# Exploring an antibody interface with translation initiation factor 5A

The target is translation initiation factor 5A from *Hyperthermus butylicus*.

Target sequence (residues named without a prefix): MSVTYATLGELKVGSYIVIDGEPCRIVEMSKAKTGKHGSAKAHVVAVCLFSGNKKTLTAPVDARVEVPIIDKRIGQVIADMGDMVQIMDMETYETFEVEKPKDEDLKSKLQPGVEVEYWVVMGRYMITRVRGAPKS

Starting antibody Fv (heavy chain H: and light chain L:, each numbered sequentially): VH: QVQLVQSGAEVKKPGASVKVSCKASGYTFTDSILNWVRQAPGQGLEWMGWIFPLDGKTNYAQKVQGRVTMTADTSTSTAYMDLRSLRSDDTAVYYCARAITSTRPGDIEVWGQGTTVTVSS VL: DIVMTQTPLSLSVTPGQPASISCKSSQSLLSRHGNTYLYWYLQKPGQPPQLLIYKVSNRASGVPDRFSGSGSGTDFTLKISRVEAEDVGIYYCMQTVGRQYTFGQGTKVEIK

Computed backbone of the complex, before any changes:
Amino acid sequence: MSVTYATLGELKVGSYIVIDGEPCRIVEMSKAKTGKHGSAKAHVVAVCLFSGNKKTLTAPVDARVEVPIIDKRIGQVIADMGDMVQIMDMETYETFEVEKPKDEDLKSKLQPGVEVEYWVVMGRYMITRVRGAPKS
Amino acid sequence: QVQLVQSGAEVKKPGASVKVSCKASGYTFTDSILNWVRQAPGQGLEWMGWIFPLDGKTNYAQKVQGRVTMTADTSTSTAYMDLRSLRSDDTAVYYCARAITSTRPGDIEVWGQGTTVTVSS
Amino acid sequence: DIVMTQTPLSLSVTPGQPASISCKSSQSLLSRHGNTYLYWYLQKPGQPPQLLIYKVSNRASGVPDRFSGSGSGTDFTLKISRVEAEDVGIYYCMQTVGRQYTFGQGTKVEIK
Repeated sequence: MSVTYATLGELKVGSYIVIDGEPCRIVEMSKAKTGKHGSAKAHVVAVCLFSGNKKTLTAPVDARVEVPIIDKRIGQVIADMGDMVQIMDMETYETFEVEKPKDEDLKSKLQPGVEVEYWVVMGRYMITRVRGAPKS
Repeated sequence: QVQLVQSGAEVKKPGASVKVSCKASGYTFTDSILNWVRQAPGQGLEWMGWIFPLDGKTNYAQKVQGRVTMTADTSTSTAYMDLRSLRSDDTAVYYCARAITSTRPGDIEVWGQGTTVTVSS
Repeated sequence: DIVMTQTPLSLSVTPGQPASISCKSSQSLLSRHGNTYLYWYLQKPGQPPQLLIYKVSNRASGVPDRFSGSGSGTDFTLKISRVEAEDVGIYYCMQTVGRQYTFGQGTKVEIK
């Protein structure tokens, strides 16, 4: 499964949500009633994981929303390809190319031999953390 | 031109050990995983495992797990396969083989010339 | 381990005629990343194996276009459209989708 479901009201700042088919992290959330007899609505501001774009959503708190499933995995950098690195998954030994993160501190640590945490989210990959250098 | 040059033929008695070497040239030794594959006389290919020279990480075939040690010496660009407690059915040609540069371990393209190991009782 | 079963185990072919080799796996060779890790090798007499086909259908560099691979899931085929004398040897399929790489038993191709 690439997503699960929740009601919008169950989510909070720091939660993940799918907006316009993109996985995003909620950075702002507020709730307000619409009129005397209206249901509560939530206004959400989120940052998309891969694009970095800011998106908004306004919907009832009981609206059903998609929540991305985040598969957190361990990989090892095996090649530096400029804008990309090649990673080997440390459980399955499959290899694939991943864009280097935009965070310069994280980007600067990526070299062959370094272990990373990477996420698989809705069929896409991102490096989220450097774990440390391998032996030797 | 990528080249893998293996050590010479070995004759061993049952219970002994053998250590086969594989010297790599023509590429950055730490960039690519090396596989070991053997072939008994008149029989098919049998994968034995691989080593990643960058950090010495290994993945062994279950059939030889516990009897094999694969190592790499990055200072000489040489990989080693050490097989212990030899039996007559370990008689085979042993190959080292390299994956295509900057690709996955299973994309095996370049093979060494082979090393004949004979285990006779 | 994933068992790789080749048929036939031996094949005698008149020069210029087609040949076909089947390889069946005990489970799917499709990876979680969408690749199918099925390979074909030729071992000519007295030589190390040489790569013919990688990832089901891609010819390795220098391999003639009379060699083609196809298949998906668990069923794979290597075809030689016109067998030549230099094609004699033992053909192996191999999978590398799992942690344990396995070869088929081999198919010996001879000229009649």

All structures and binding changes described here are computed predictions, not measurements.

## L:p.His33Tyr + L:p.Tyr37His

What happens when histidine and tyrosine trade places in CDR-L1? The mutant is a better predicted binder and becomes the incumbent. L:Tyr33 hydrogen-bonds to target Asp89 and Tyr118 instead of Glu94 and Tyr125, while L:His37 hydrogen-bonds to Glu94, against which the old tyrosine only packed. Either mutation could supply the gain.

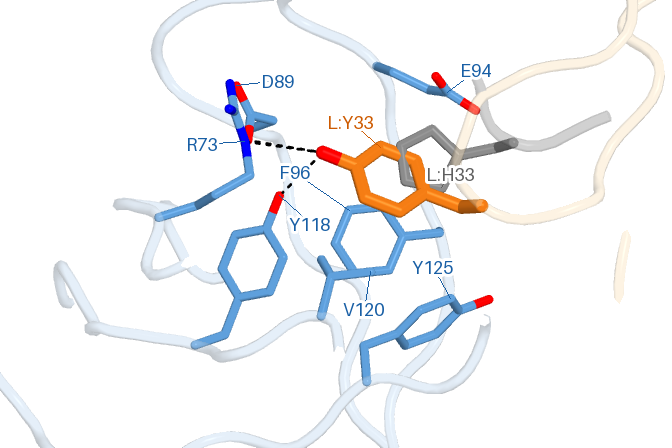
L:p.His33Tyr near target Asp89, Glu94, Tyr118 and Tyr125, with the old side chain gray, the new one orange and target residues blue. Here and below, any dashes link polar atoms that lie close in one sampled model; the text counts only contacts that most of the models share.

## H:p.Asp55Asn + H:p.Arg104Phe

How does removing a charge from both CDR-H2 and CDR-H3 play out? It is predicted to diminish binding sharply. In the incumbent, H:Asp55 hydrogen-bonds to target Gln76 and H:Arg104 rests against Met81. The mutant cannot be placed reliably, so its contacts offer no explanation.

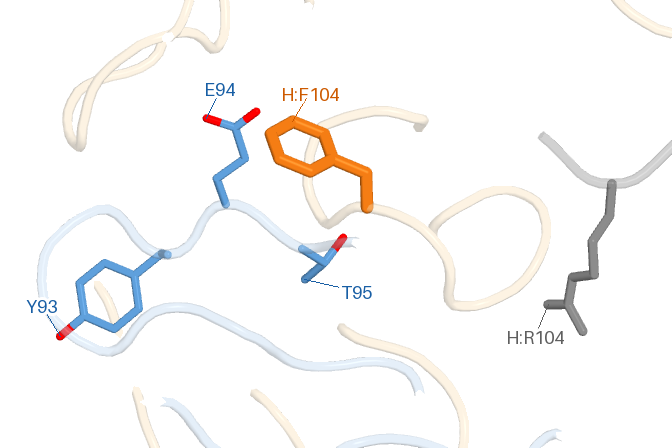
H:p.Arg104Phe near target Tyr93, Glu94 and Thr95, with the old binder overlaid on the new pose.

## H:p.Asp55Asn

What does this acid-to-amide mutation do alone? The mutant is predicted to bind much more weakly, and its position is uncertain. Asparagine could in principle keep aspartate's hydrogen bond to target Gln76, so the lost charge may matter in this background.

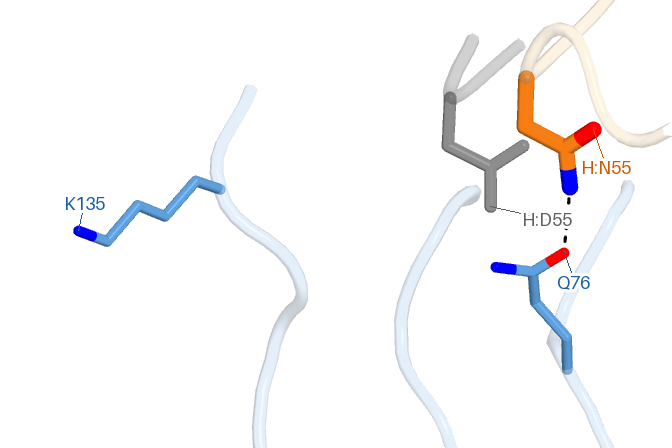
H:p.Asp55Asn beside target Gln76 and Lys135.

## H:p.Asp31Glu + H:p.Asp55Asn

And if that amide comes with a longer acid in CDR-H1? Predicted binding is about unchanged, and the incumbent stays. H:Glu31 reaches target Pro112, whereas aspartate only grazed Ile78, and H:Asn55 keeps the Gln76 hydrogen bond. Glutamate appears to offset the asparagine's cost, so a charge at H:55 is not indispensable.

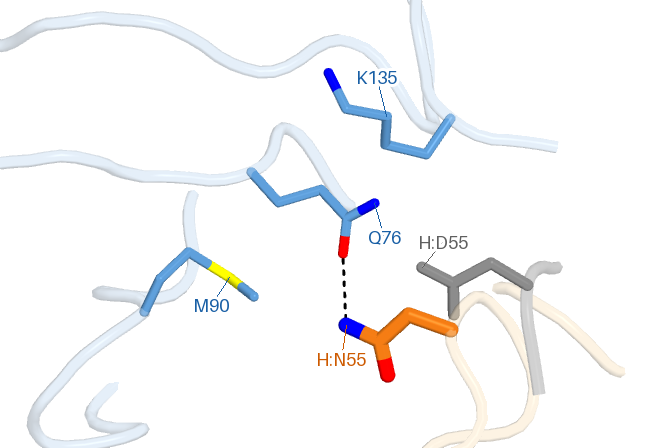
H:p.Asp55Asn with target Gln76, Met90 and Lys135.

## H:p.Phe52Tyr + L:p.Arg99Lys

Do conservative mutations in CDR-H2 and CDR-L3 matter? This pair is predicted to bind about as tightly as the incumbent and is not kept. H:Tyr52 lies against target Gln76 and Ile78, as phenylalanine did. L:Lys99 retains arginine's hydrogen bond to the Glu91 backbone but loses the one to Tyr93, which bonds to H:Lys57 instead.

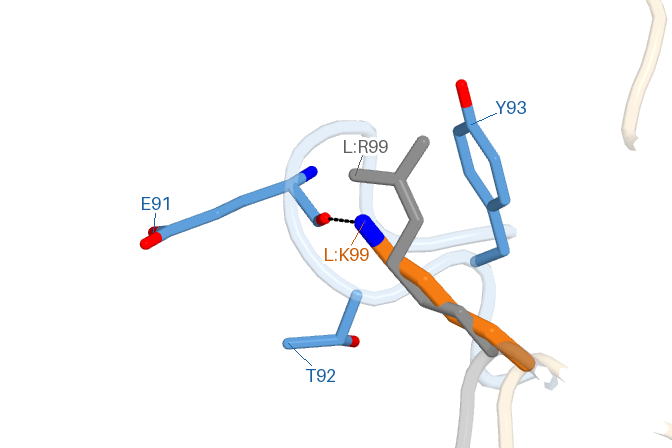
L:p.Arg99Lys beside target Glu91, Thr92 and Tyr93.

## H:p.Asp31Glu + L:p.Tyr33His

What if the longer CDR-H1 acid accompanies a return to histidine in CDR-L1? The combination is predicted to boost binding, and both mutations carry forward. H:Glu31 trades a glancing contact with target Ile78 for packing against Ala79 and Pro112. L:His33 stays among Phe96, Tyr118 and Tyr125, and hydrogen-bonds to Glu94 in place of Asp89. A small polar ring plausibly suits this aromatic, acidic patch, though its contribution is not isolated.

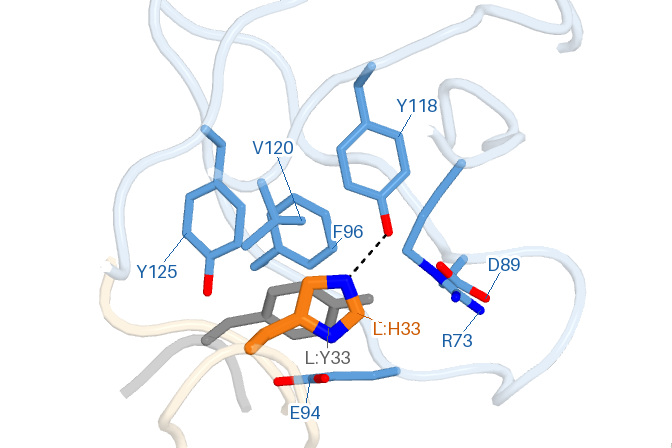
L:p.Tyr33His among target Glu94, Phe96, Tyr118 and Tyr125.

## H:p.Thr101His + L:p.Arg99Leu

How do a ring in CDR-H3 and a nonpolar residue in CDR-L3 fare? The mutant is probably a poorer predicted binder. In a shifted pose, H:His101 hydrogen-bonds to target Gln86 and Thr95, which threonine only brushed. L:Leu99 still meets Tyr93 but lacks arginine's bond to the Glu91 backbone, a loss that may help outweigh the new contacts.

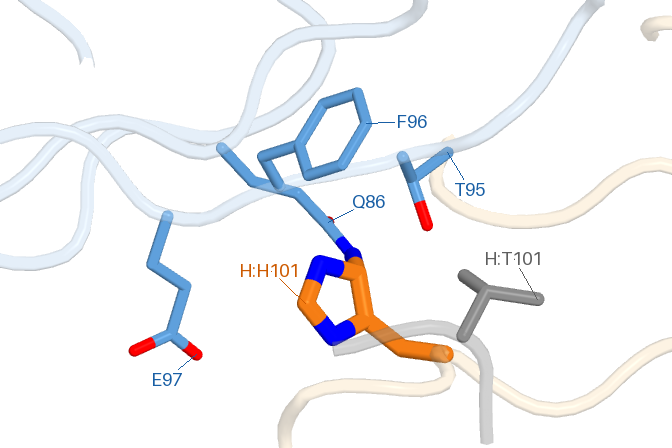
H:p.Thr101His near target Gln86, Thr95, Phe96 and Glu97.

## H:p.Phe52Lys

What follows when lysine replaces this CDR-H2 ring? Predicted binding is far weaker, with no dependable model of the complex. H:Phe52 normally covers target Gln76 and Ile78, and a flexible, charged chain likely suits that strand surface less than a flat ring does.

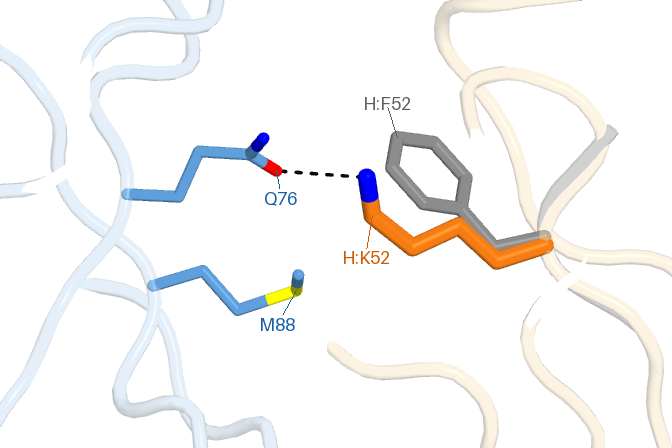
H:p.Phe52Lys near target Gln76 and Met88, with the old binder overlaid on the new pose.

## H:p.Glu31Met + H:p.Phe52Glu

What about an acid there, with methionine in CDR-H1? This is a much poorer predicted binder, and its placement is unresolved. The mutations remove both the glutamate lying against target Ala79 and Pro112 and the ring over Gln76 and Ile78. Charge beside nonpolar Ile78 may again be costly.

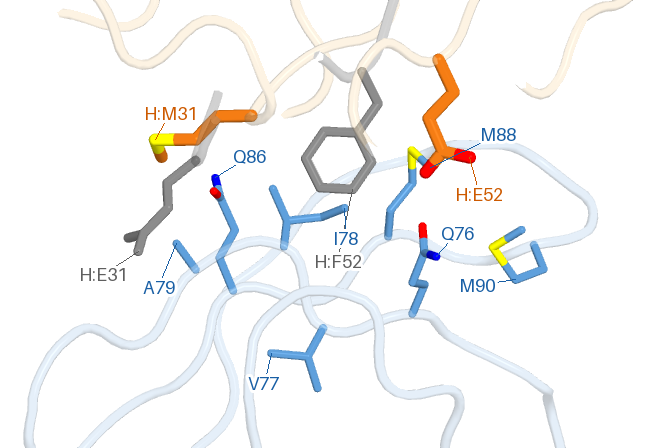
H:p.Glu31Met + H:p.Phe52Glu near target Gln76, Ile78, Ala79 and Met88.

## H:p.Thr103Ser

Does trimming a methyl group from CDR-H3 make a difference? The mutant is predicted to bind more tightly and takes over as incumbent. Threonine and serine both merely skim target Glu97, and L:Arg32 loses a salt bridge to Glu91, so the contacts do not explain the gain.

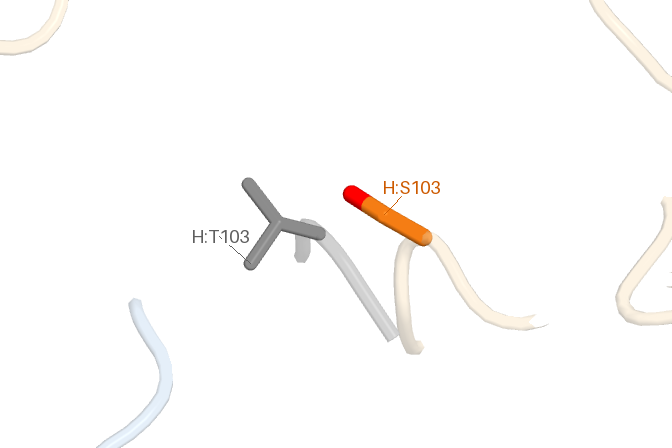
H:p.Thr103Ser, with the old binder overlaid on the new pose and no target residue close enough to draw.

## H:p.Asp55Val + H:p.Arg104Ile

How do branched nonpolar residues compare with these heavy-chain charges? They are predicted to diminish binding. The pose moves, and H:Val55, whose side chain cannot replace aspartate's hydrogen bond to target Gln76, meets Ser136 instead. H:Ile104 gives up arginine's packing against Met81 and scarcely reaches Gln86.

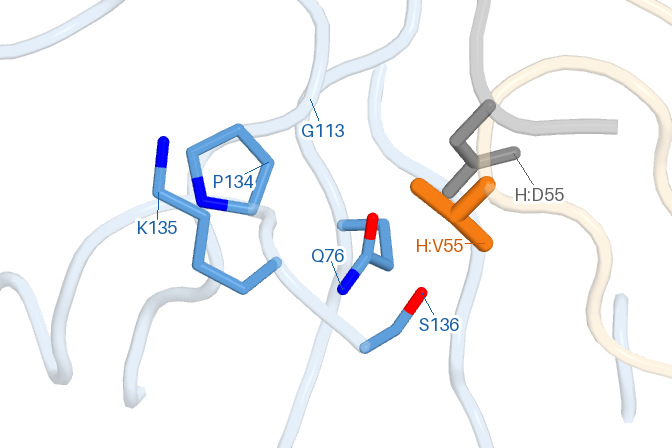
H:p.Asp55Val near target Gln76, Pro134 and Ser136.

## H:p.Arg104Trp + L:p.His33Lys

What comes of tryptophan in CDR-H3 and lysine in CDR-L1? The mutant is predicted to bind far more weakly, and no trustworthy pose emerges. H:Arg104 had contacted target Met81, while L:His33 hydrogen-bonded to Glu94 and Tyr118. Lysine may fit histidine's aromatic surroundings poorly, but tryptophan's bulk could also be responsible.

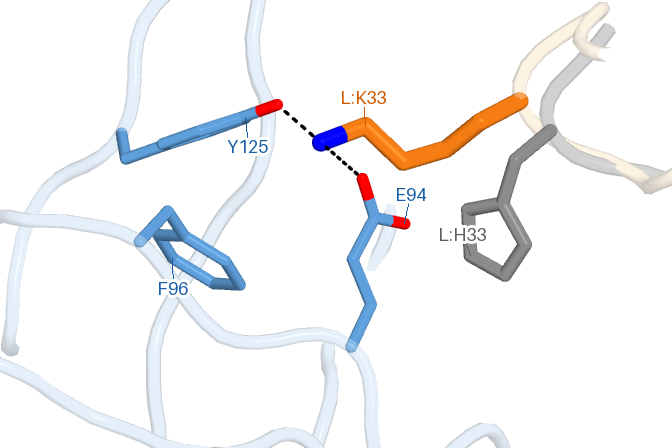
L:p.His33Lys near target Glu94, Phe96 and Tyr125, with the old binder overlaid on the new pose.

## H:p.Asp55Asn + L:p.His37Leu

How does the CDR-H2 amide behave alongside leucine in CDR-L1? The result is a far poorer predicted binder that cannot be docked with confidence. Asparagine earlier kept the bond to target Gln76 when H:Glu31 was present, as it is here. Suspicion therefore leans toward leucine, which cannot reproduce the hydrogen bond from L:His37 to Glu94.

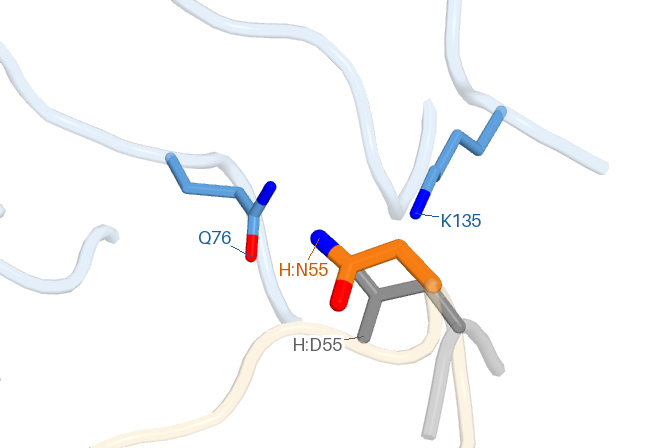
H:p.Asp55Asn alongside target Gln76 and Lys135.

## H:p.Lys57His + L:p.His33Asn

What if CDR-H2 gains a histidine while CDR-L1 loses one? The pair is predicted to diminish binding greatly, leaving the pose uncertain. H:Lys57 had rested against target Met90, and L:His33 against Phe96, Tyr118 and Tyr125. Asparagine can hydrogen-bond but has no ring to pack there, which may contribute.

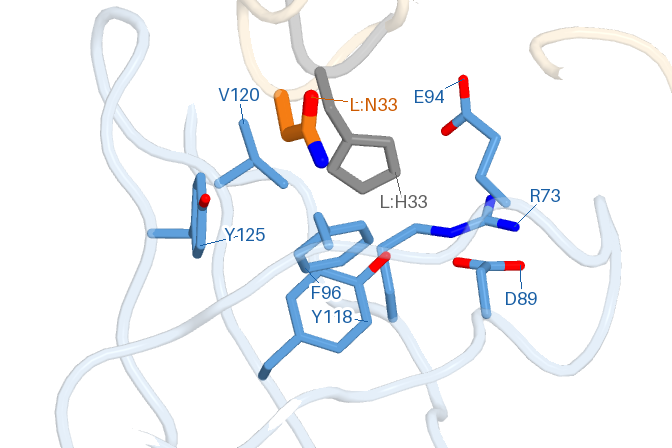
L:p.His33Asn among target Glu94, Phe96, Tyr118 and Tyr125.

## H:p.Glu31Asn + H:p.Thr101Asn

What do asparagines in CDR-H1 and CDR-H3 bring? The mutant is predicted to bind more weakly. H:Asn31 still meets target Ala79 and Pro112 but lacks the hydrogen bond that the incumbent's glutamate makes to the Asp80 backbone, perhaps because it is shorter. H:Asn101 packs against Ala79, whereas threonine grazed Gln86. Elsewhere, L:His33 loses packing with Glu94 and Phe96.

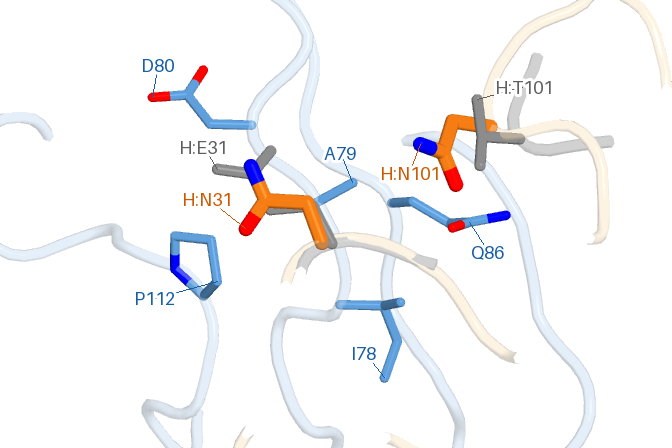
H:p.Glu31Asn + H:p.Thr101Asn near target Ala79, Asp80, Gln86 and Pro112.

## H:p.Phe52Thr + H:p.Ser103Lys

What is the effect of a smaller CDR-H2 residue and a longer CDR-H3 one? Together they make a much poorer predicted binder. The antibody repositions, with H:Thr52 against target Tyr93 rather than Gln76 and Ile78. H:Lys103 meets Phe96, whereas serine skimmed Glu97. Losing the H:52 ring is again a plausible cause.

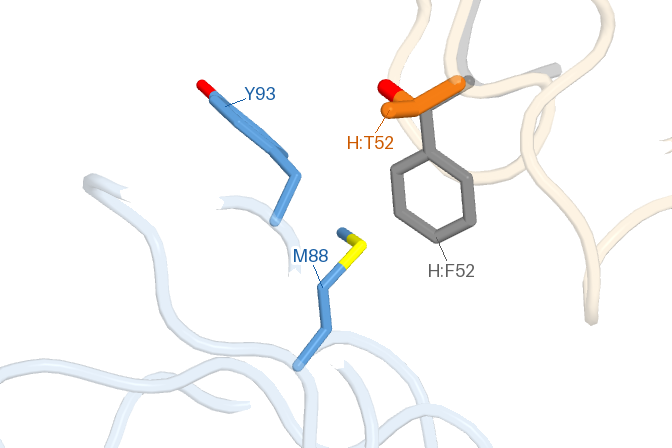
H:p.Phe52Thr near target Met88 and Tyr93, with the old binder overlaid on the new pose.

## H:p.Thr101Val + L:p.His37Asn

How do valine in CDR-H3 and asparagine in CDR-L1 fare? They are predicted to boost binding, and both are kept. H:Val101, like threonine, hardly contacts target Gln86. L:Asn37 preserves histidine's hydrogen bond to Glu94 without its packing, suggesting that a ring is unnecessary here. These contacts leave the source of the gain unclear.

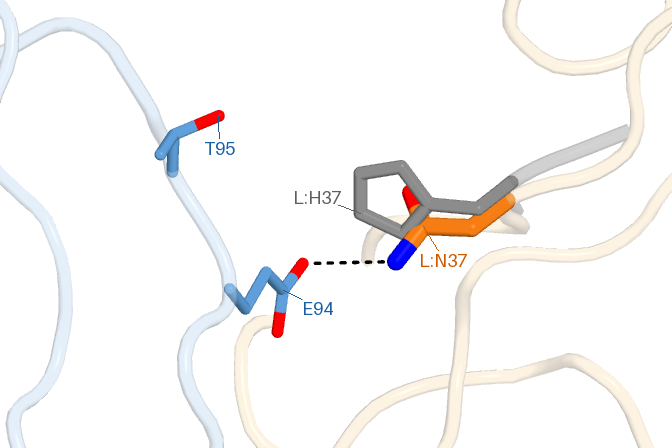
L:p.His37Asn beside target Glu94 and Thr95.

## H:p.Asp31Glu + H:p.Thr101Val + H:p.Thr103Ser + L:p.Tyr37Asn

The best design overall carries these net mutations. It is a far better predicted binder than the starting antibody, with a confidently modelled interface.

Final sequence: VH: QVQLVQSGAEVKKPGASVKVSCKASGYTFTESILNWVRQAPGQGLEWMGWIFPLDGKTNYAQKVQGRVTMTADTSTSTAYMDLRSLRSDDTAVYYCARAIVSSRPGDIEVWGQGTTVTVSS VL: DIVMTQTPLSLSVTPGQPASISCKSSQSLLSRHGNTNLYWYLQKPGQPPQLLIYKVSNRASGVPDRFSGSGSGTDFTLKISRVEAEDVGIYYCMQTVGRQYTFGQGTKVEIK

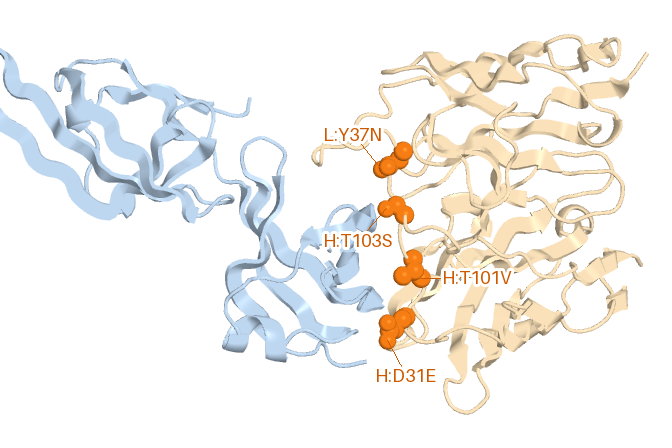
The whole final complex, with the target pale blue, the binder pale orange and side chains that differ from the start as orange spheres.

## What this target wants from a binder

The predictions favor hydrogen-bond donors around target Glu94, supplied by L:Ser31, L:His33, L:Asn35 and L:Asn37. At L:33 they favor a polar ring that can also pack among Phe96, Tyr118 and Tyr125. Nearby, L:Arg32 pairs with Asp71, and a long basic residue at L:99 reaches the Glu91 backbone.

On the heavy chain, they favor an aromatic ring at H:52 over target Gln76 and Ile78, aspartate at H:55 for Gln76, and glutamate at H:31 for Ala79, Asp80 and Pro112. H:Trp50, never varied, covers Met88 and Tyr93, while H:Lys57 and H:Arg104 lie against target methionines. Serine is preferred at H:103, where it hydrogen-bonds to Glu97 in the final model, and valine is accommodated at H:101.

The predictions argue against removing the rings at H:52 or L:33, placing nonpolar residues at H:55, H:104 or L:37, and using H:Asn55 without H:Glu31. Most of these cautions rest on paired mutations, so the blame on any single position remains tentative.